The target is a DUF6265 domain-containing protein from Sphingomonas, possibly a single domain of it.

Target sequence: MLLLLASLTLDARQPDLGWLAGHWCTEPKNGTVICDSWAPMDKGVMHGKNISRTGGTVRTNETMTITVDELGMVFHAEPANQAPGDFRMATFDPAARSVTFEERSHDYPQRVRYRREGEKLLAEISMLDGSKAVRWTFHRTLE

Starting binder sequence: FLLAALLAILMGGDDDGEDSKEYKKALAELVKAYQAGEKGITVKIDDQEYYVPLPPNSKEMDKAQKQYEKNR

Predicted structure:
């Protein structure tokens, strides 16, 4: 039955961030590599971690989650030595492999954006209007 | 948010070469702005601009300040 096929596919109302999962690292800069890693979605949560690696020493800069709720997804960041922050999903474009999370009440950042281009992951933080943008390019690596 | 990552880059090298001097200079700019109580500053590293918010009582900036003092 055609209706049964429709019921077997993931609904467009449940965002699929499977393209974000992986281990993603920058090119070295001043002897340091920055990596984002994201576990696949499991029971409504993706777990993430941002690390730096310098000369064999690894430090965790931030842990993160993306959690599914009725309105979409929430990005939660826990910097190692700062207060945590929440950003609600504002846009989701599965064809472009792009997602944006926003919180207007923060001083900075107010927007977190991810986009995947092949084996590159592009991350950007900024104000809501795109000003004060800081951009990171990660390349997929093996774990 | 990404402040710790930027600081890891600025403080990462042990090399006294010309490239190390650029990162040490950027670190000094950040620390001086933090000490002056500025809300944020834009620094330029490798032809890219980075906006860096500088909240008061930042543990990351306290670490950066210690490194700046060692560099002096």
């Amino acid at each position: 039955m055609l209706l049964l096929l429709a019921s077997l596919t993931l609904d467009a109302r449940q965002p699929d961030l499977g393209w974000l999962a992986g281990h993603w690292c920058t090119e070295p800069k001043n002897g340091t590599v920055i990596c984002d890693s994201w576990a696949p979605m499991d029971k409504g949560v993706m777990h993430g971690k941002n690390i730096s690696r310098t000369g064999g020493t690894v430090r965790t800069n931030e842990t993160m989650t993306i959690t599914v709720d009725e309105l979409g997804m929430v990005f939660h960041a826990e910097p190692a030595n700062q207060a945590p922050g929440d950003f609600r999903m504002a846009t989701f474009d599965p064809a472009a492999r792009s997602v944006t999370f926003e919180e207007r009440s923060h001083d900075y950042p107010q927007r977190v954006r991810y986009r995947r281009e092949g084996e590159k992951l592009l991350a950007e933080i900024s104000m809501l209007d795109g000003s004060k943008a800081v951009r990171w390019t990660f390349h997929r690596t093996l774990e | 948010f990404l402040l710790a990552a930027l600081l890891a880059i600025l403080m990462g090298g042990d090399d006294d070469g010309e490239d190390s001097k650029e990162y040490k200079k950027a670190l000094a700019e950040l620390v001086k702005a933090y000490q002056a109580g500025e809300k944020g500053i834009t620094v330029k590293i490798d032809d890219q601009e980075y906006y860096v918010p500088l909240p008061p009582n930042s543990k990351e900036m306290d670490k950066a300040q210690k490194q700046y003092e060692k560099n002096r």

All structures and binding effects described here were computed, not measured.

The first variant, Y23N, was predicted to impair binding severely. Y23, in the binder's second helix, had rested against N30 in a target loop, and with asparagine there the binder could no longer be placed reliably. Asparagine is polar and a poor helix former, so it may have unsettled the helix as well as the contact. The starting design remained the template.

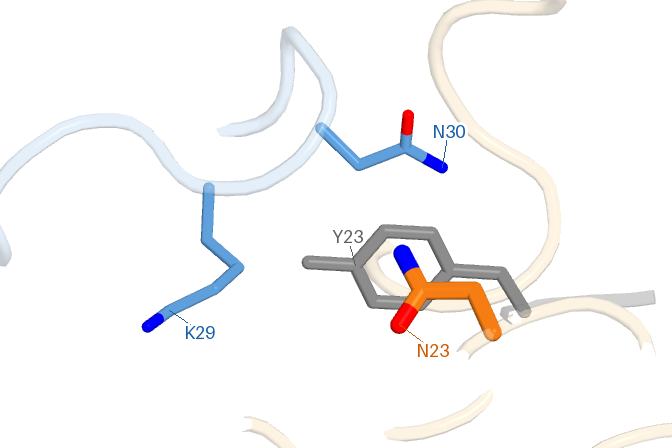
Y23N beside target K29 and N30, with the old side chain in gray, the new one in orange and target residues in blue, as in all the close-ups. In every panel, a dashed line is a polar contact in that particular model; the discussion ignores those that don't recur across predictions.

L10F was expected to reduce affinity sharply. L10, in the first helix, only grazed target N30, yet the phenylalanine variant had no dependable binding mode. So light a contact explained little, though a rigid ring might have fitted poorly within the binder itself.

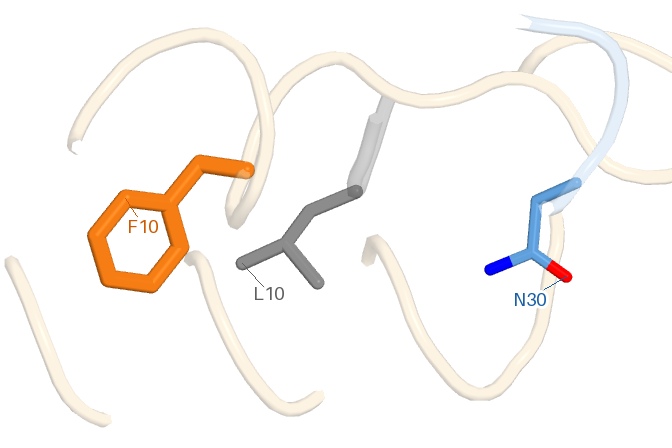
L10F near target N30.

With I9L, the modelled interface deteriorated. I9, also in the first helix, lay against target K29, T32, I34 and W136, and its backbone hydrogen-bonded to N30. Leucine kept that bond and the K29 and T32 contacts but lost I34 and W136, while binder A5 also lost W136. The two side chains are isomers, so shape probably mattered: isoleucine's branch near the backbone seemed better suited to this hydrophobic patch.

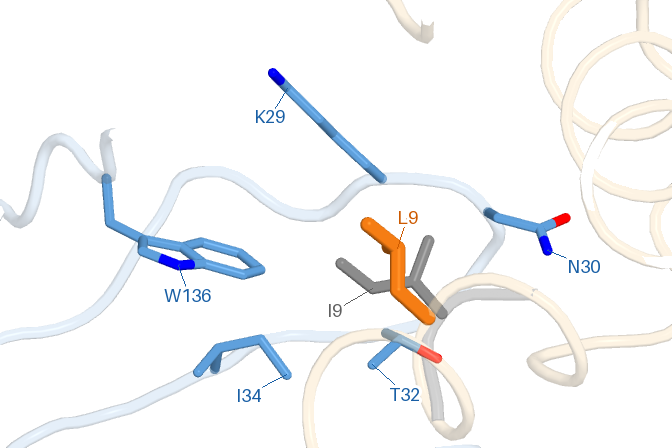
I9L among target K29, N30, T32, I34 and W136.

The replacement Y51D was predicted to impair binding. From the binder's second strand, Y51 had leaned on target Y108 and K132, whereas aspartate reached only K132. A negative charge near that lysine apparently did not make up for losing the contact between the tyrosines.

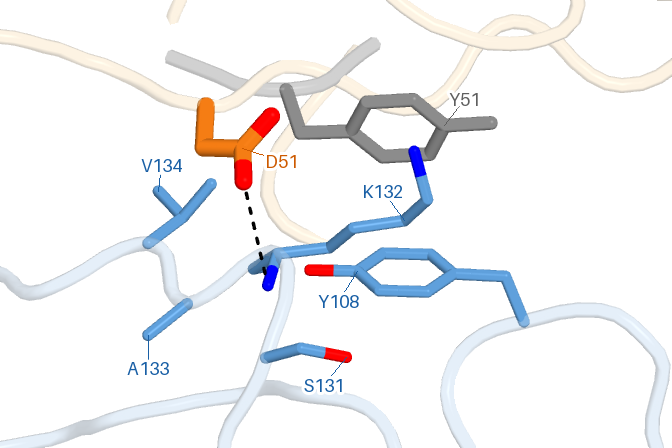
Y51D with target Y108, K132 and nearby strand residues.

Combining F1E, D46Y and P53G made the modelled interface deteriorate badly. Binder F1 had nestled among target A77, F87, P109 and I125, with a backbone hydrogen bond to Q82. D46, in a loop, had formed a salt bridge with target K29, and P53, in the second strand, had touched target Y108. No credible complex emerged. A charge in the hydrophobic site of F1 was a plausible cause, but the three effects could not be separated.

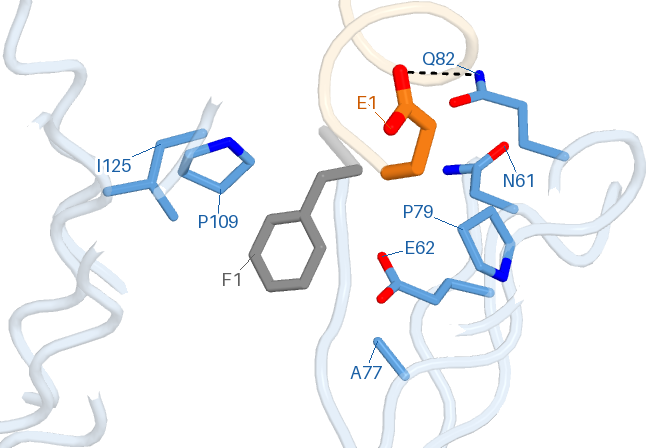
F1E with surrounding target residues, including A77, P79, P109 and I125.

For G12L, a large drop in affinity was expected. G12 sat in the loop after the first helix, just brushing target N30, T32 and T54, and the leucine variant's position on the target was uncertain. Glycine takes little room and allows unusual backbone angles, either of which this loop may have needed.

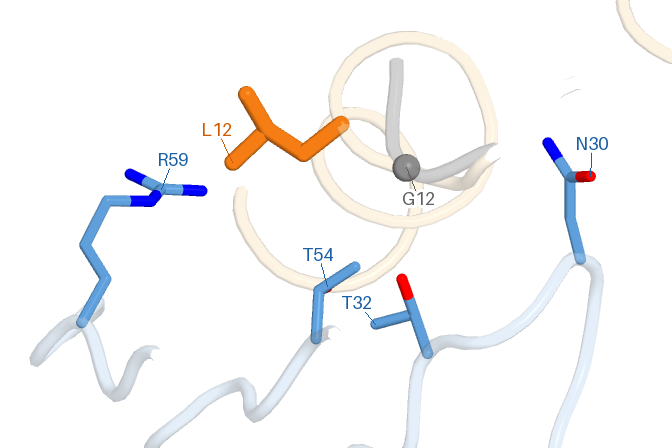
G12L near target N30, T32, T54 and R59.

E60W was predicted to improve binding and became the template. E60, in the third helix, had made only glancing contact with target N81 and Q82, and tryptophan merely skimmed N81. Elsewhere, binder Q48 gained a hydrogen bond to the backbone of target R135. The benefit may therefore have come from a small shift in how the binder sat, since the new ring's own contact did not account for it.

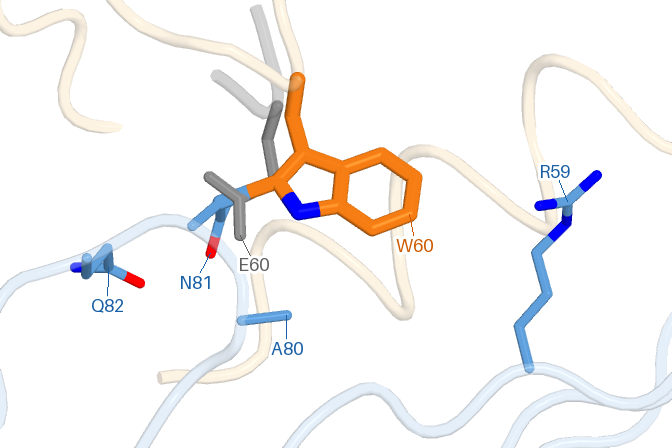
E60W beside target R59, A80, N81 and Q82.

On this new template, Y51H was expected to reduce affinity. Histidine still touched target Y108 and K132, and binder L2 even gained a contact with target V134, so no lost partner explained the result. Taken with Y51D, it suggested that tyrosine's larger ring covered this surface better than smaller, more polar groups.

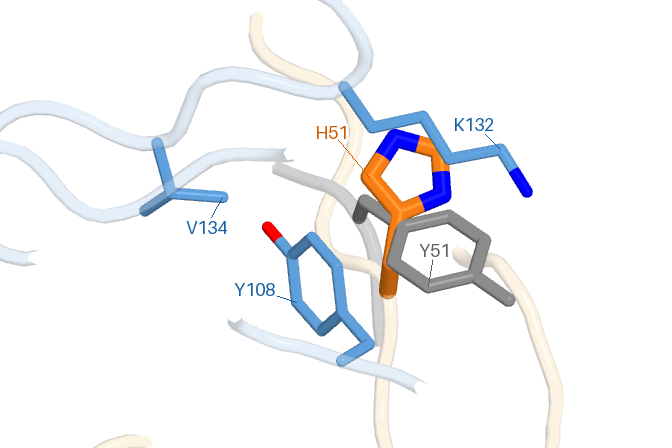
Y51H with target Y108, K132 and V134.

D46W left predicted binding essentially unchanged. The salt bridge to target K29 disappeared, and tryptophan found no lasting partner. Binder L6 gained a contact with target W136, while F1 lost its backbone hydrogen bond to Q82. These changes may have offset one another, and the template kept D46.

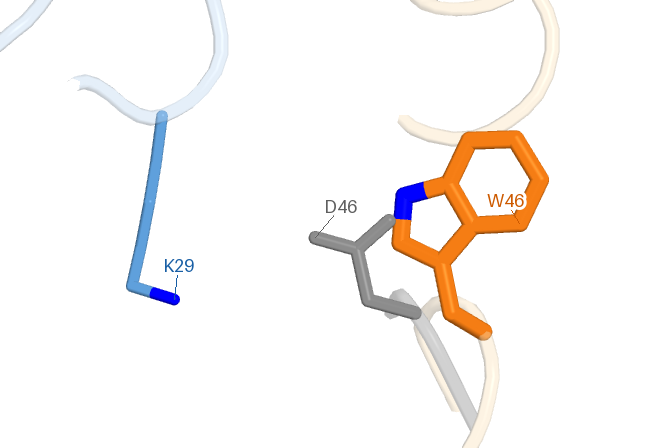
D46W near target K29.

Together, F1L, A8Y and Y51L were predicted to impair binding greatly. In the template, F1 contacted target P109 and V112, the backbone of first-helix A8 hydrogen-bonded to target T32, and Y51 met Y108 and K132. The variant could not be placed with confidence. It removed aromatic rings at positions 1 and 51 and added bulk where the helix ran close to the target, and any of these could have been responsible.

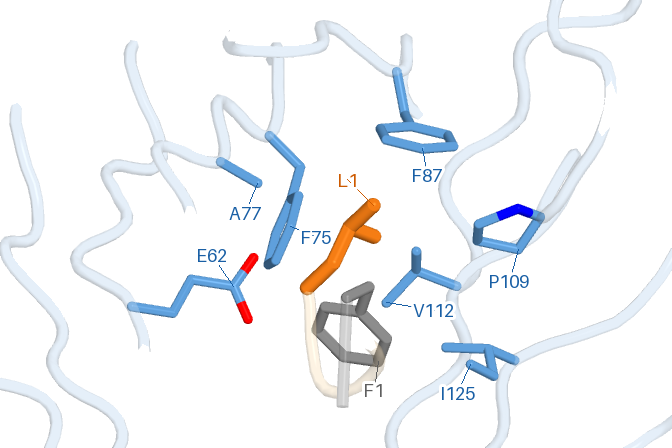
F1L with surrounding target residues, including F87, P109, V112 and I125.

The modelled interface improved with P55K, which was carried forward alongside E60W. Neither proline nor lysine at this binder loop position held a steady contact with the target. However, binder W60 gained a hydrogen bond to the backbone of target A80. Removing proline's constraint may have let the loop and the following helix settle differently.

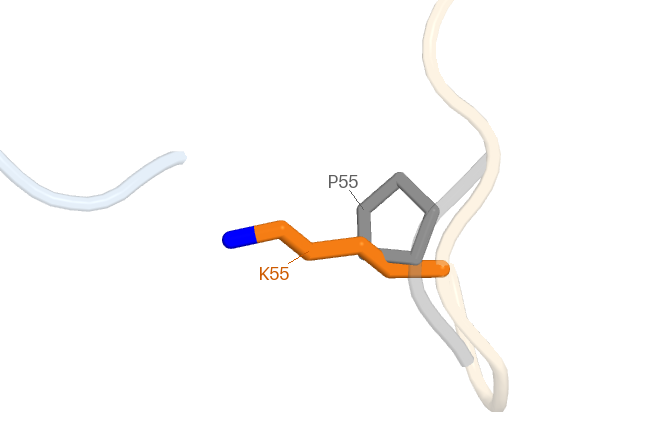
P55K, with no target residue close enough to be drawn.

A variant carrying A8L, I9V and Y51H was expected to reduce affinity drastically. A8 and I9 had held the first helix against the target through backbone bonds to T32 and N30, with I9 also reaching I34 and W136, while Y51 had touched Y108 and K132. No reliable complex was obtained. Y51H alone had been unfavorable on the previous template, and crowding at position 8 or a shorter reach at position 9 may have added to the damage.

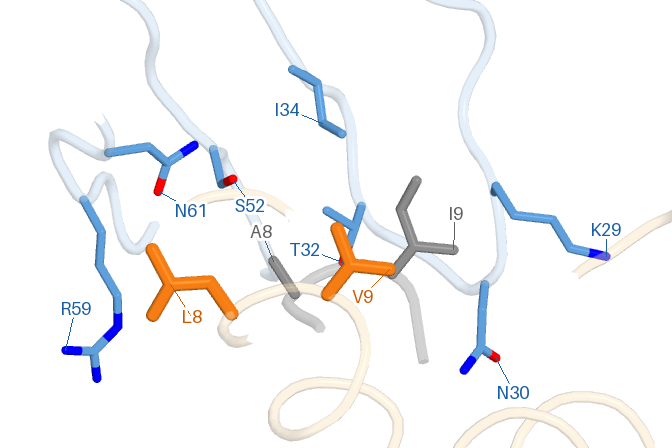
A8L and I9V with nearby target residues, including N30, T32, I34 and N61.

With L10H, the modelled interface deteriorated sharply. Leucine had made only a faint contact with target N30, but histidine, like phenylalanine, left the binding mode unresolved. Both a polar and a nonpolar ring had now fared badly, suggesting that leucine's shape or helix-forming tendency mattered more than its contact.

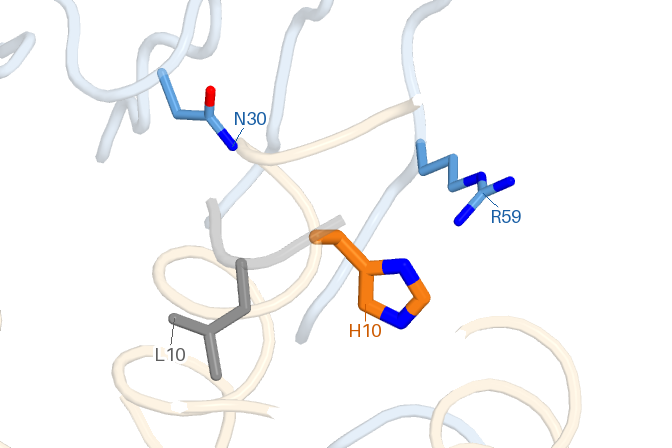
L10H laid onto the earlier design's pose, near target N30 and R59.

L2G was expected to make little difference to affinity. L2, just before the first helix, had touched target W136, whereas glycine made no persistent contact. Leucine apparently contributed little there, and the template stayed as it was.

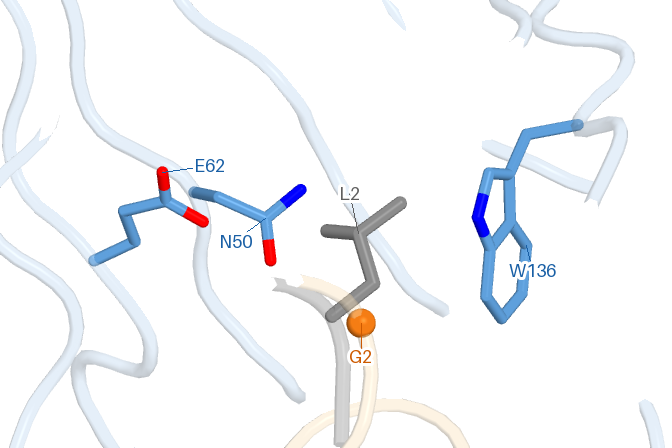
L2G near target N50, E62 and W136.

D46Q was predicted to impair binding. The salt bridge with target K29 dwindled to a marginal contact, and binder W60 stopped resting on target A80. Losing the charge could not be the whole explanation, because tryptophan had removed it without a net penalty on an earlier template. The change around W60 may have contributed.

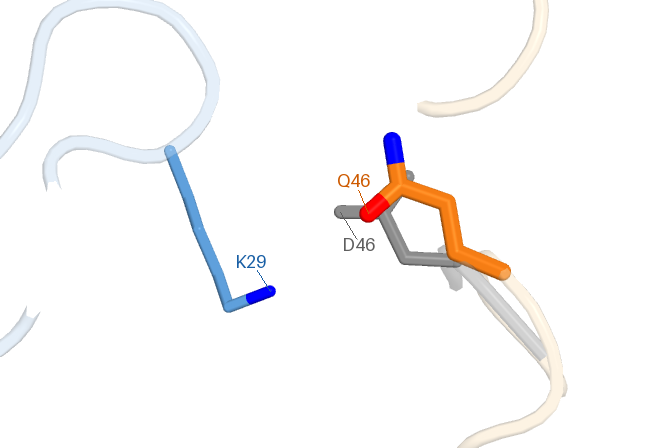
D46Q near target K29.

The combination of L2Y, Y23A and I41V was expected to enhance affinity and became the template. Where L2 had touched only target W136, Y2 lay among D36, N50, A123, I125, W136 and F138, hydrogen-bonding to D36 and, through its backbone, to E62. Tyrosine suited such a site, offering a ring for the hydrophobic residues and a hydroxyl for the aspartate. A23 still touched target N30, so the earlier Y23N result had not meant that a ring was essential there. Position 41, in the first strand, had no steady target contact before or after.

Elsewhere, binder F1 gained a backbone bond to target E62, L3 met Q82 and D19 met N30, while D46 lost its salt bridge and W60 its interactions with A80. Y2 offered the most plausible explanation for the gain, but no variant isolated it.

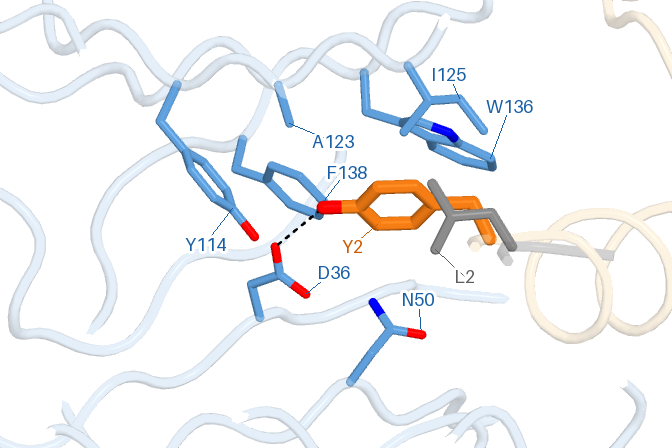
L2Y among target D36, N50, Y114, A123, I125, W136 and F138.

This last variant was the best overall, carrying L2Y, Y23A, I41V, P55K and E60W. Its interface was modelled with confidence, and it was predicted to bind far better than the starting design.

Final binder sequence: FYLAALLAILMGGDDDGEDSKEAKKALAELVKAYQAGEKGVTVKIDDQEYYVPLKPNSKWMDKAQKQYEKNR

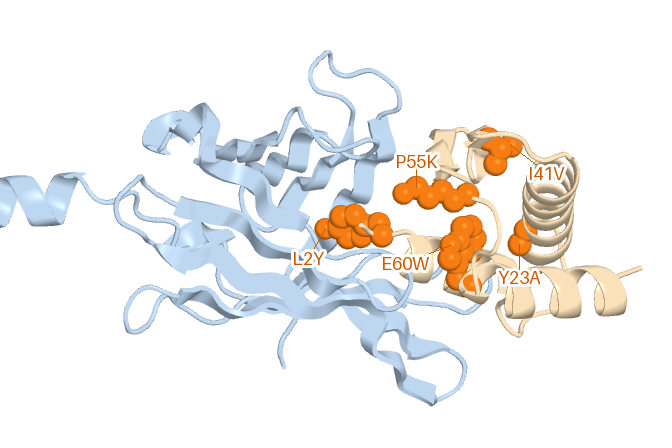
The final complex, with the target in pale blue, the binder in pale orange and side chains that differ from the start as orange spheres.

For this target, the predictions favored an aromatic N-terminus, with binder F1 against target A77, P79, F87 and P109, and Y2 reaching through hydrophobic surroundings to D36. Behind it they favored a closely fitting helix, with alanines at positions 4, 5 and 8 and isoleucine at 9 against target I34 and W136. The second strand added Y50 on target V134 and W136, and Y51 and P53 on Y108. At the edge, W60 and K55 helped, probably indirectly, while the salt bridge from D46 appeared dispensable.

The predictions disfavored leucine at binder position 9, rings at 10, leucine in place of G12, asparagine at 23, glutamine at 46, and aspartate or histidine at 51. Replacing F1 or enlarging A8 also looked risky, although those changes were only tried in combinations.